The surface this binder covers is mostly helical, edged by loops and a little strand, and it mixes small hydrophobic patches with histidines and charged side chains. It belongs to a MarR family transcriptional regulator from Escherichia.

The target sequence is: MISKAWNVKLNSPIQKLVLMALAEKADNKGRVHDASRKEVAAMCELPVHTVHDAFAALMDKGFVCRLDAFSDVYVVMLPEG

The starting binder, an antibody Fv, is: VH: EVQLEQSGAELMKPGASVKISCKATGYTSDFDIAEWIKQRPGHSLEWIGEIDLEDSDTYYNEKVKGKVTFTADASSNTAYMQLSSLTSEDSAVYYCARHIDTNTYWGQGTTLTVSS VL: DIELTQSPATLSVTPGDSVSLSCRASQSVLDALHWYQQKSHESPRLLIKYATQLESGIPSRFSGSGSGTDFTLSINSVETEDFGVYFCQQIAQQTYTFGGGTKLDIK

Backbone model:
């Protein structure tokens, strides 16, 4: 999970850092069971709204999605390439 | 459409306290942070701090420690900033900026004049 | 706090000129830098977020570049409505900070 995340081109160091934090928290199926914006912000040493923006951008780009519509469980979606 | 409205101009005496409001309408979001910014005439913008409207978590610029208190009323989407022990150094325009989801909206500003 | 130094302090131009405004941070702010325009008696208006992203509704003659400590706001072919003061803001680290501003005067 971590190795694949390093290879993702985002053109944003902030988005990369947030993706790496999520990849670190992910289980062997890519699921992040505690993706609180405040916890990710603490891991990245970034303000919460900055992390919120990055999270939204990662979701728009398809690298992160919710497990279901009302879940706080997220899935990190990394391409093989 | 999101609209912000700040409370009106205030004329205060030294030593008093004042509470400035910032109400947002026209949105539905789980993410809303109110930021407060001070601008004295002829000076740049100074970030005072912020309050998360969902849980009232706050962050204050160290320079305003003990001067300001942030509160929020989530049911009315209104953020408040109280300034205490007013001095002439507090005379400024105070802006509210709301970061709602991924967009930032600015209020019209509230002019505070502190004179003896 | 992270200091932002803007230069020049004032810039006088003729409409149609192209200009570049500088913002330098005292330490890296990654790409977490915003640019604002403020006209007389108005609230600041967000132009560029995260160094390079043009805000919706902002004319394409505005652009941003840079990362780390050195950032530039460029205005291609300045128009008369562009006069005012331009501020940079870092949002990499709370307390957030603003630069001192660059006043753009239109002749």
């Amino acid at each position: 999970m971590i190795s694949k995340a390093w290879n993702v081109k985002l053109n944003s160091p902030i988005q990369k850092l947030v993706l790496m934090a999520l990849a670190e928290k992910a289980d062997n199926k890519g699921r992040v069971h505690d993706a609180s914006r405040k916890e990710v912000a603490a891991m990245c040493e970034l303000p919460v709204h900055t992390v919120h923006d990055a999270f939204a951008a990662l979701m728009d780009k398809g690298f992160v999605c919710r497990l279901d519509a009302f879940s706080d469980v997220y899935v990190v979606m990394l391409p093989e390439g | 459409e999101v609209q912000l409205e700040q409370s009106g101009a205030e004329l205060m005496k030294p030593g008093a306290s004042v509470k400035i409001s910032c109400k947002a309408t026209g949105y539905t979001s789980d993410f809303d942070i109110a930021e407060w910014i001070k601008q004295r005439p002829g000076h740049s913008l100074e970030w005072i701090g912020e309050i998360d409207l969902e849980d009232s978590d706050t962050y204050y610029n160290e320079k305003v420690k003990g001067k300001v208190t942030f509160t929020a009323d989530a049911s009315s989407n209104t953020a408040y900033m109280q300034l205490s022990s007013l001095t002439s150094e507090d005379s400024a325009v105070y802006y509210c900026a709301r970061h709602i989801d991924t967009n930032t909206y600015w209020g019209q500003g509230t002019t505070l004049t502190v004179s003896s | 706090d992270i200091e932002l130094t803007q230069s020049p302090a004032t810039l006088s131009v003729t409409p149609g000129d192209s200009v570049s405004l500088s913002c330098r941070a005292s330490q890296s702010v990654l790409d977490a830098l915003h640019w604002y325009q403020q006209k007389s008696h108005e609230s600041p208006r967000l132009l560029i977020k995260y160094a390079t992203q043009l805000e919706s509704g902002i004319p394409s003659r505005f652009s941003g570049s840079g990362s780390g400590t050195d950032f530039t706001l460029s205005i291609n072919s300045v128009e008369t409505e562009d006069f005012g003061v331009y501020f940079c803001q870092q949002i990499a680290q709370q307390t957030y900070t603003f630069g001192g501003g660059t006043k753009l005067d239109i002749k």

Binder residues carry HC or LC for heavy or light chain, numbered sequentially along each; unmarked residues are the target's. Every structure and effect here comes from computing and comparing models of the complex, and none is measured. Each round alters the best design so far, called the baseline.

Is complex formation favoured or disfavoured by HC phenylalanine 31 to threonine, HC glutamate 35 to asparagine and LC glutamine 94 to phenylalanine? HC Phe31, in CDR-H1, rests against Val48, His49 and His52, HC Glu35 grazes His49, and LC Gln94 lies on Pro47. Strongly disfavoured, the prediction says. No reliable pose emerges, so losing the HC Phe31 ring is only a suspected cause.

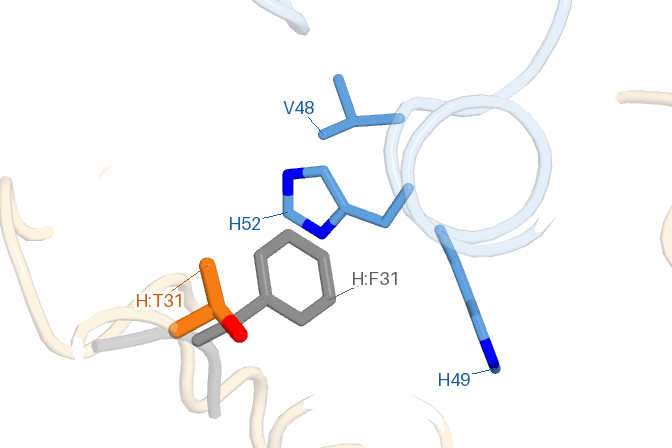
HC phenylalanine 31 to threonine beside Val48, His49 and His52, with the old side chain gray, the new one orange and target residues blue. Dashes in these pictures mark polar contacts in a single prediction; the text counts only contacts that most of the models share.

Is a variant with HC glutamate 54 to glutamine, LC isoleucine 91 to valine and LC alanine 92 to phenylalanine predicted to bind more tightly than the baseline? HC Glu54 has no lasting contact. In CDR-L3, LC Ile91 holds Thr50 by packing and a backbone hydrogen bond, while LC Ala92 brushes Glu45, Leu46 and Pro47. No, it is predicted to bind about as tightly. LC Val91 keeps only the hydrogen bond and LC Phe92 settles on Leu46, so lost and gained packing may cancel.

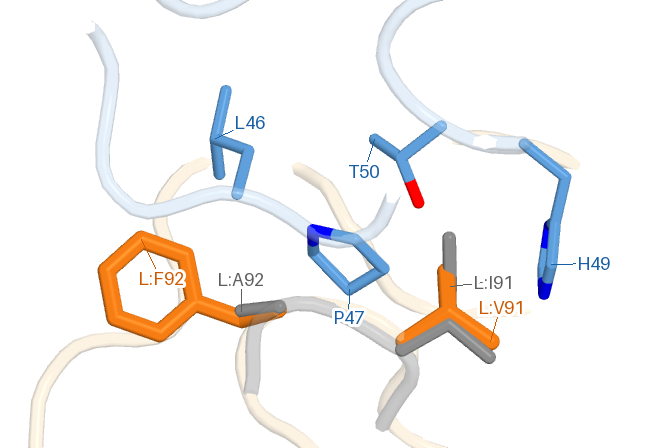
LC isoleucine 91 to valine and LC alanine 92 to phenylalanine, with Leu46, Pro47, His49 and Thr50.

Can HC glutamate 54 to glutamine, with LC glutamine 94 to valine, be regarded as beneficial? Of the old residues, only LC Gln94 has a steady partner, Pro47. No, the pair is computed to be inconsequential. Valine also lies on Pro47, suggesting that this contact needs no amide.

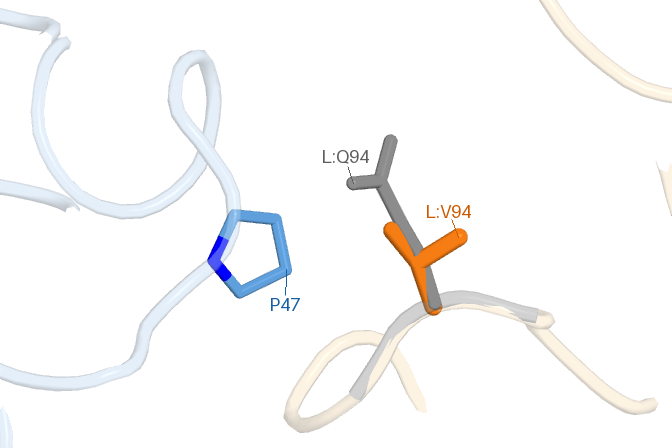
LC glutamine 94 to valine, with Pro47.

Is the complex favoured or disfavoured by combining HC glutamate 54 to glutamine, LC isoleucine 91 to valine and LC glutamine 94 to valine? The two old LC residues meet Thr50 and Pro47, respectively. Neither; predicted formation is essentially unaffected. The backbone bond to Thr50 and the Pro47 contact survive, which may be why smaller side chains are tolerated.

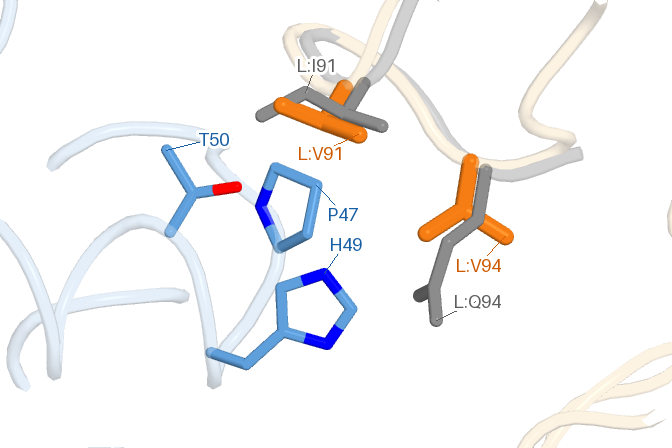
LC isoleucine 91 to valine and LC glutamine 94 to valine, with Pro47, His49 and Thr50.

Does predicted binding tighten with HC isoleucine 33 to threonine and LC aspartate 31 to phenylalanine? HC Ile33 just reaches His49, while LC Asp31, in CDR-L1, hydrogen-bonds to Ser12 and leans on Pro13. No, it is expected to be far weaker. The binder cannot be placed with confidence. Phenylalanine cannot replace that hydrogen bond, though either substitution could be responsible.

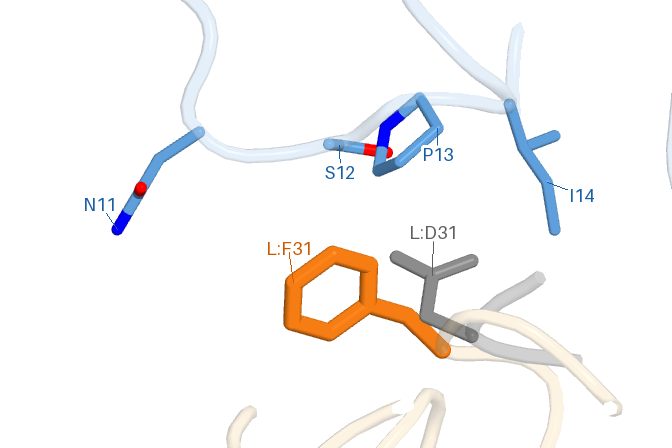
LC aspartate 31 to phenylalanine, with Asn11, Ser12, Pro13 and Ile14.

Can we call HC isoleucine 33 to glutamate, LC leucine 30 to tryptophan and LC aspartate 31 to valine beneficial? The old residues touch, in turn, His49 faintly, Ile14, and Ser12 with Pro13. No, they are predicted to be detrimental. LC Trp30 spreads over Pro13, Ile14 and Leu17, but the other two make only glancing contacts. The Ser12 hydrogen bond goes, as do those from HC His99 and LC Tyr50 to Asp53. Added packing apparently fails to repay these polar losses.

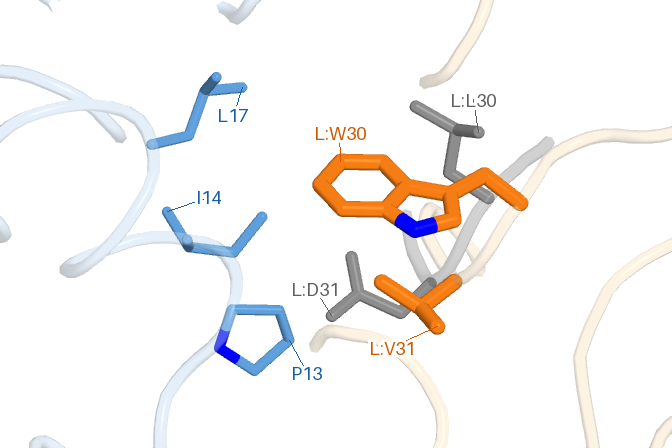
LC leucine 30 to tryptophan and LC aspartate 31 to valine, with Pro13, Ile14 and Leu17, the old binder overlaid on the new pose.

Do LC isoleucine 91 to methionine and LC glutamine 93 to tyrosine favour or disfavour the complex? The isoleucine holds Thr50, and the glutamine skims Pro47. Neither; modelled formation is about the same. LC Met91 trades Thr50 for His49, LC Tyr93 finds no steady partner, and LC Gln94 stops packing against Pro47. The contacts do not explain why this costs so little.

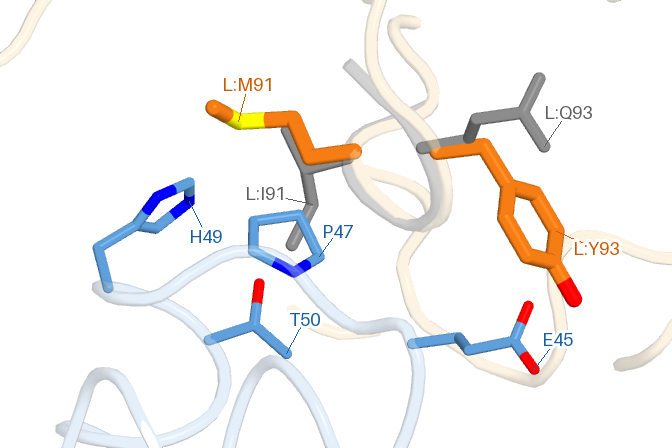
LC isoleucine 91 to methionine and LC glutamine 93 to tyrosine, with Glu45, Pro47, His49 and Thr50.

Is the target expected to be held more tightly after LC aspartate 31 to tyrosine and LC glutamine 94 to tyrosine? The aspartate meets Ser12 and Pro13, the glutamine Pro47. No, far less tightly in the prediction, with no dependable pose. Bulky rings may fit poorly at either site.

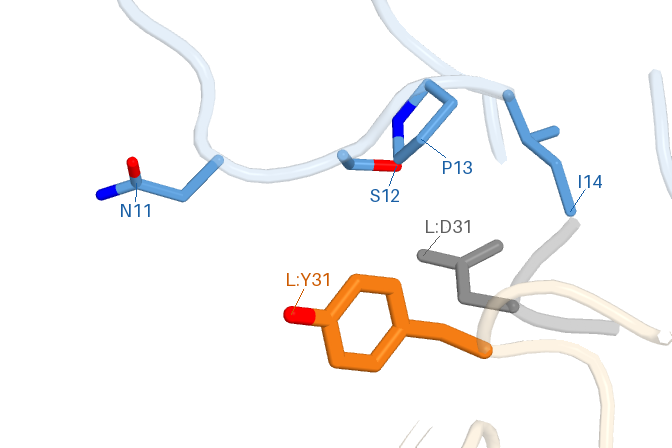
LC aspartate 31 to tyrosine, with Asn11, Ser12, Pro13 and Ile14.

Does engagement benefit from HC aspartate 55 to serine and LC aspartate 31 to arginine? HC Asp55, in CDR-H2, forms a salt bridge with Lys38, and LC Asp31 bonds to Ser12. No, the computed effect is severely detrimental. The pose is uncertain, but removing two acids that each have a polar partner is a plausible cause.

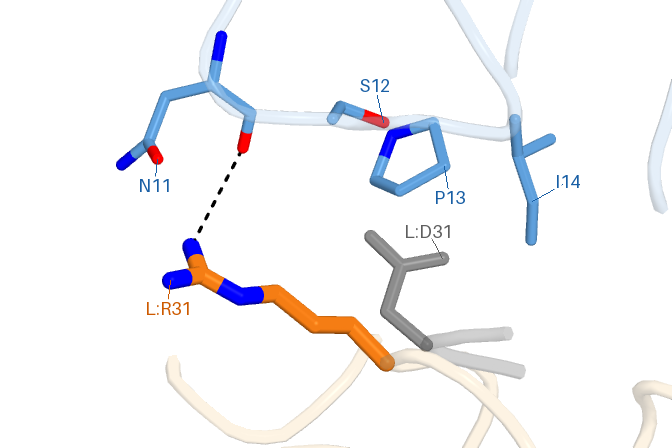
LC aspartate 31 to arginine, with Asn11, Ser12, Pro13 and Ile14.

Is formation favoured or disfavoured by HC glutamate 54 to glutamine, LC isoleucine 91 to valine and LC tyrosine 96 to leucine? HC Glu54 is unengaged, LC Ile91 holds Thr50, and LC Tyr96 covers Pro47 and His49, hydrogen-bonding to the latter. Strongly favoured in the prediction, and all three enter the baseline. LC Leu96 keeps the His49 packing and LC Val91 the backbone bond. HC Ile33 gains Val48, LC Leu30 gains Pro13 and LC Asp31 gains Ile14, although HC His99 loses its bond to Asp53 and LC Gln94 loosens from Pro47. The first two substitutions have appeared in neutral rounds, which points to the leucine, at least in their company. Perhaps its smaller side chain lets neighbouring loops settle closer.

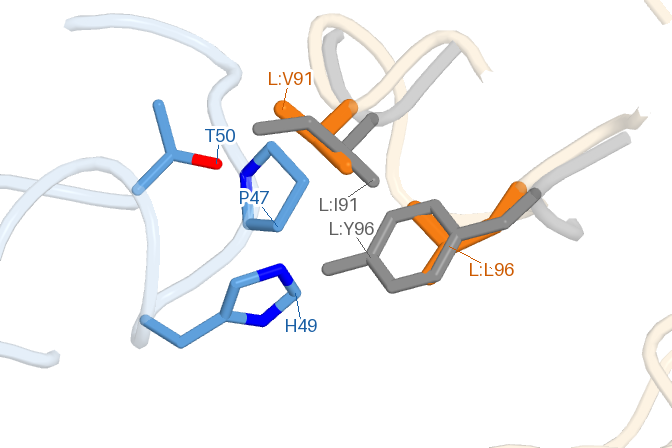
LC isoleucine 91 to valine and LC tyrosine 96 to leucine, with Pro47, His49 and Thr50.

Is a variant with HC phenylalanine 31 to tyrosine, HC threonine 102 to methionine and LC glutamine 94 to valine expected to bind more tightly than this baseline? HC Phe31 covers Val48, His49 and His52; HC Thr102, in CDR-H3, brushes His52, Asp53 and Ala56; LC Gln94 grazes Pro47. No, it is predicted to bind far less tightly. HC Met102 rests on Ala56, but HC Tyr31 retains only His52, and HC Ile33 loses Val48. Since LC Val94 is tolerated in earlier rounds, suspicion falls on the added hydroxyl or the longer methionine.

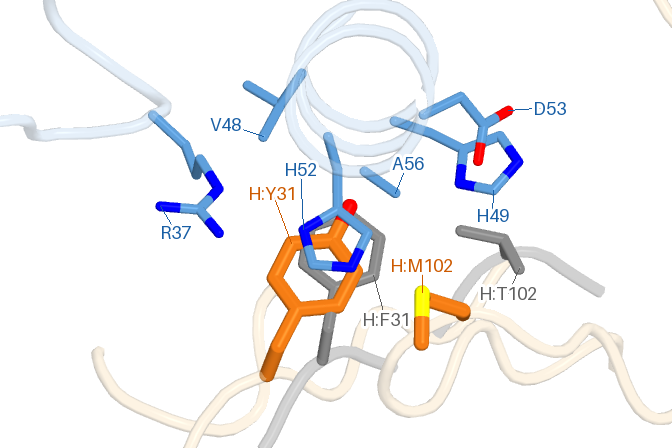
HC phenylalanine 31 to tyrosine and HC threonine 102 to methionine, with Val48, His49, His52, Asp53 and Ala56.

Can LC alanine 92 to phenylalanine and LC threonine 95 to proline be regarded as beneficial? The alanine skims the loop from Glu45 to Pro47, and the threonine has no steady contact. Yes, they are predicted to be beneficial, and both are carried forward. LC Phe92 lies on Leu46, LC Pro95 stays unengaged, and the binder shifts. HC Asp30 gains a salt bridge with Arg66 and packing against Phe70, HC Phe31 leaves Val48 and His49 and reaches Arg37, and HC Asp52 loses a bridge to Lys38. The same Leu46 contact brings no net gain in the second round, so it may need a loop reshaped by LC Pro95 or LC Leu96.

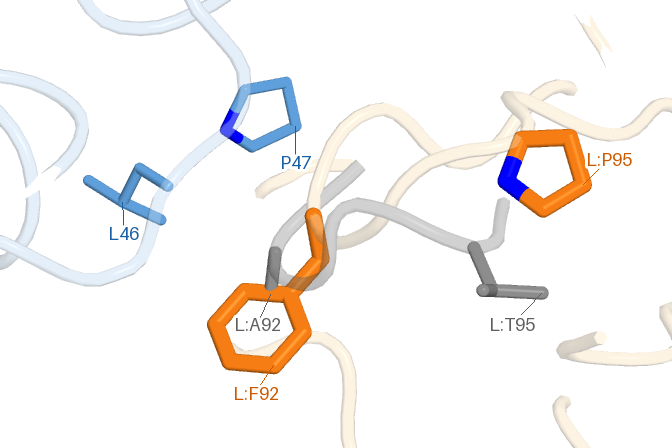
LC alanine 92 to phenylalanine and LC threonine 95 to proline, with Leu46 and Pro47.

Is the complex favoured or disfavoured by HC aspartate 32 to tyrosine and HC aspartate 101 to asparagine? Both acids lightly touch His52, and HC Asp101 also Ala56. Disfavoured, by the computation. The replacements touch just as lightly, while HC Asp30 loses Phe70 and HC Phe31 exchanges Ala56 for Tyr74. Lost negative charge or altered loop shape may matter; the direct contacts do not say.

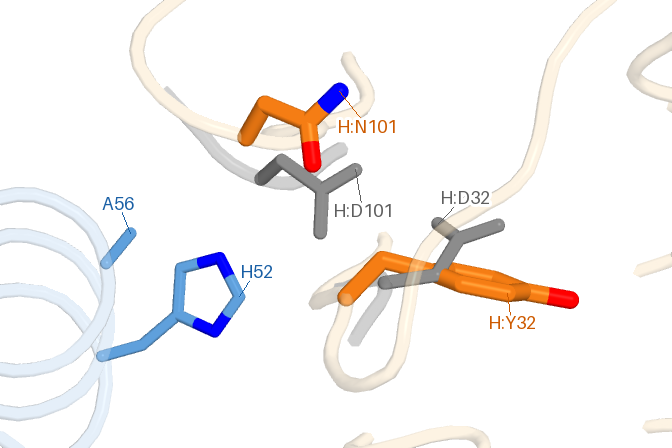
HC aspartate 101 to asparagine and HC aspartate 32 to tyrosine, with His52 and Ala56.

Does modelled binding tighten with HC aspartate 30 to arginine, HC tyrosine 59 to arginine and LC alanine 32 to valine? HC Asp30 engages Arg66 and Phe70, HC Tyr59 covers Val48, and LC Ala32 grazes Ile14. No, predicted binding is much weaker. LC Val32 meets Ile14, but neither arginine finds a partner, and the pose moves, drawing HC Phe31 off Phe55, Ala56 and Met59. Repulsion from Arg66 and lost aromatic packing probably contribute.

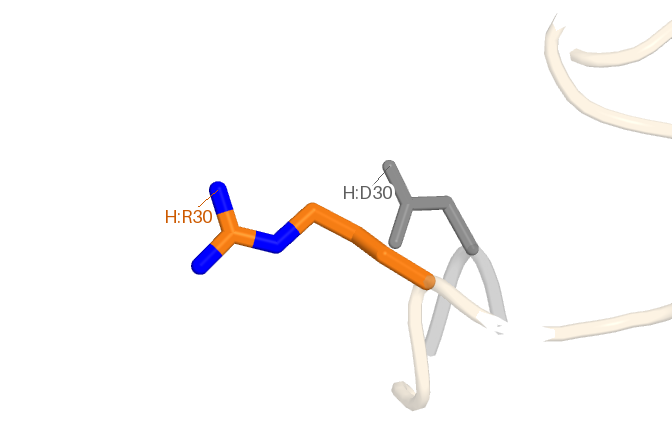
HC aspartate 30 to arginine, the old binder overlaid on the new pose, with no target residue near enough to draw.

Can HC aspartate 32 to glutamate and LC glutamate 55 to methionine be counted as beneficial? The aspartate brushes His52, and the glutamate, in CDR-L2, has no stable contact. Yes, the modelled effect is beneficial, and both join the baseline. Their own contacts are unchanged, but LC Lys49 gains a salt bridge with Asp53, HC Gln54 bonds to Asp72, and HC Phe31 trades Arg37 for Tyr74. The effect looks indirect: removing the LC acid might free LC Lys49, though neither substitution is tested alone.

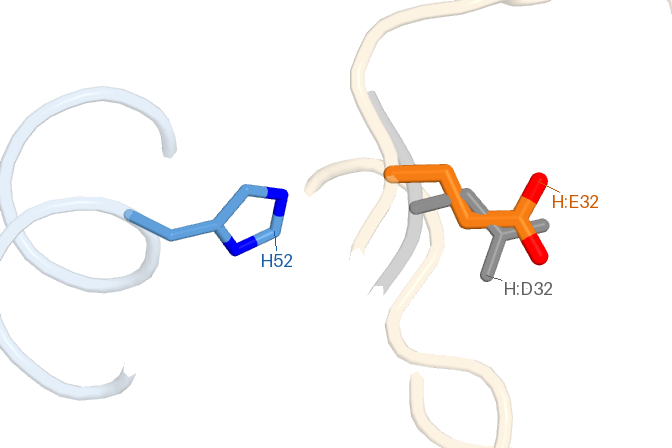
HC aspartate 32 to glutamate, with His52.

Is formation favoured or disfavoured by HC aspartate 52 to glutamate and LC tyrosine 50 to aspartate? HC Asp52 now bridges to Arg37, while LC Tyr50 lies over Thr50 and Asp53 and hydrogen-bonds to the latter. Strongly disfavoured, as computed. HC Glu52 only skims Arg37 and Val48, LC Asp50 scarcely reaches Gln15, and HC Phe31 loses Phe55 and Ala56. The longer acid may spoil the bridge's geometry, and an acid near Asp53 probably invites repulsion.

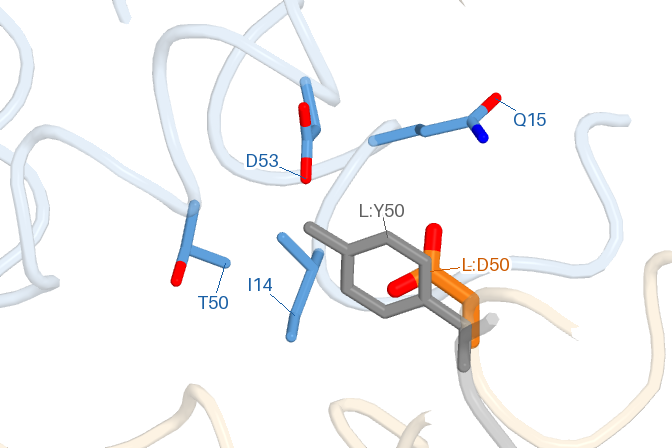
LC tyrosine 50 to aspartate, with Ile14, Gln15, Thr50 and Asp53.

The best design is therefore that of the fifteenth round, carrying HC Glu32 and HC Gln54 with LC Met55, LC Val91, LC Phe92, LC Pro95 and LC Leu96. It is predicted to be far better than the start, with a confidently modelled interface.

Its sequence is: VH: EVQLEQSGAELMKPGASVKISCKATGYTSDFEIAEWIKQRPGHSLEWIGEIDLQDSDTYYNEKVKGKVTFTADASSNTAYMQLSSLTSEDSAVYYCARHIDTNTYWGQGTTLTVSS VL: DIELTQSPATLSVTPGDSVSLSCRASQSVLDALHWYQQKSHESPRLLIKYATQLMSGIPSRFSGSGSGTDFTLSINSVETEDFGVYFCQQVFQQPLTFGGGTKLDIK

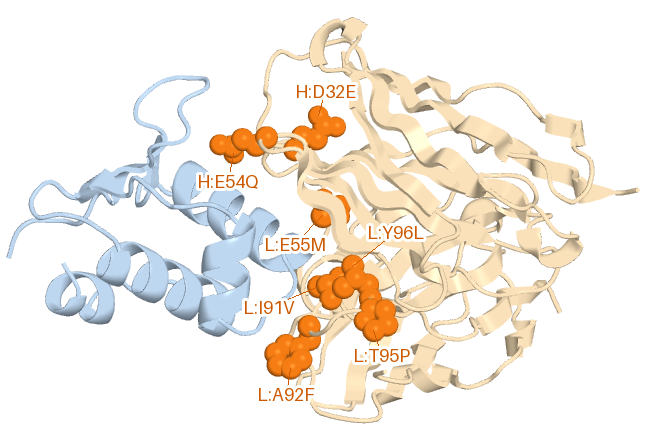
The whole final complex, target pale blue and binder pale orange, with side chains that differ from the start as orange spheres.

What, then, does this target want? The predictions favour phenylalanine at HC 31, seated among His52, Phe55, Ala56, Met59 and Tyr74. Around it they favour short acids, with HC Asp30 facing Arg66 and both HC Asp52 and HC Asp55 facing Arg37, while HC Gln54 bonds to Arg37, Asp72 and Tyr74. HC Ile33 and HC Tyr59 cover Val48, and HC Glu50 bonds to His49. From Leu46 to Thr50 they favour a largely hydrophobic CDR-L3, with leucine preferred to tyrosine at LC 96, and at Asp53 they favour LC Tyr50 and LC Lys49.

They disfavour designs that put polar groups at HC 31, arginines at HC 30 and HC 59, or an acid at LC 50, and those that strip the acids from HC 32 and HC 101. Every round replacing LC Asp31 also fares worse. Because each substitution is tried alongside others, these are predicted preferences for combinations, and less certain for any single position.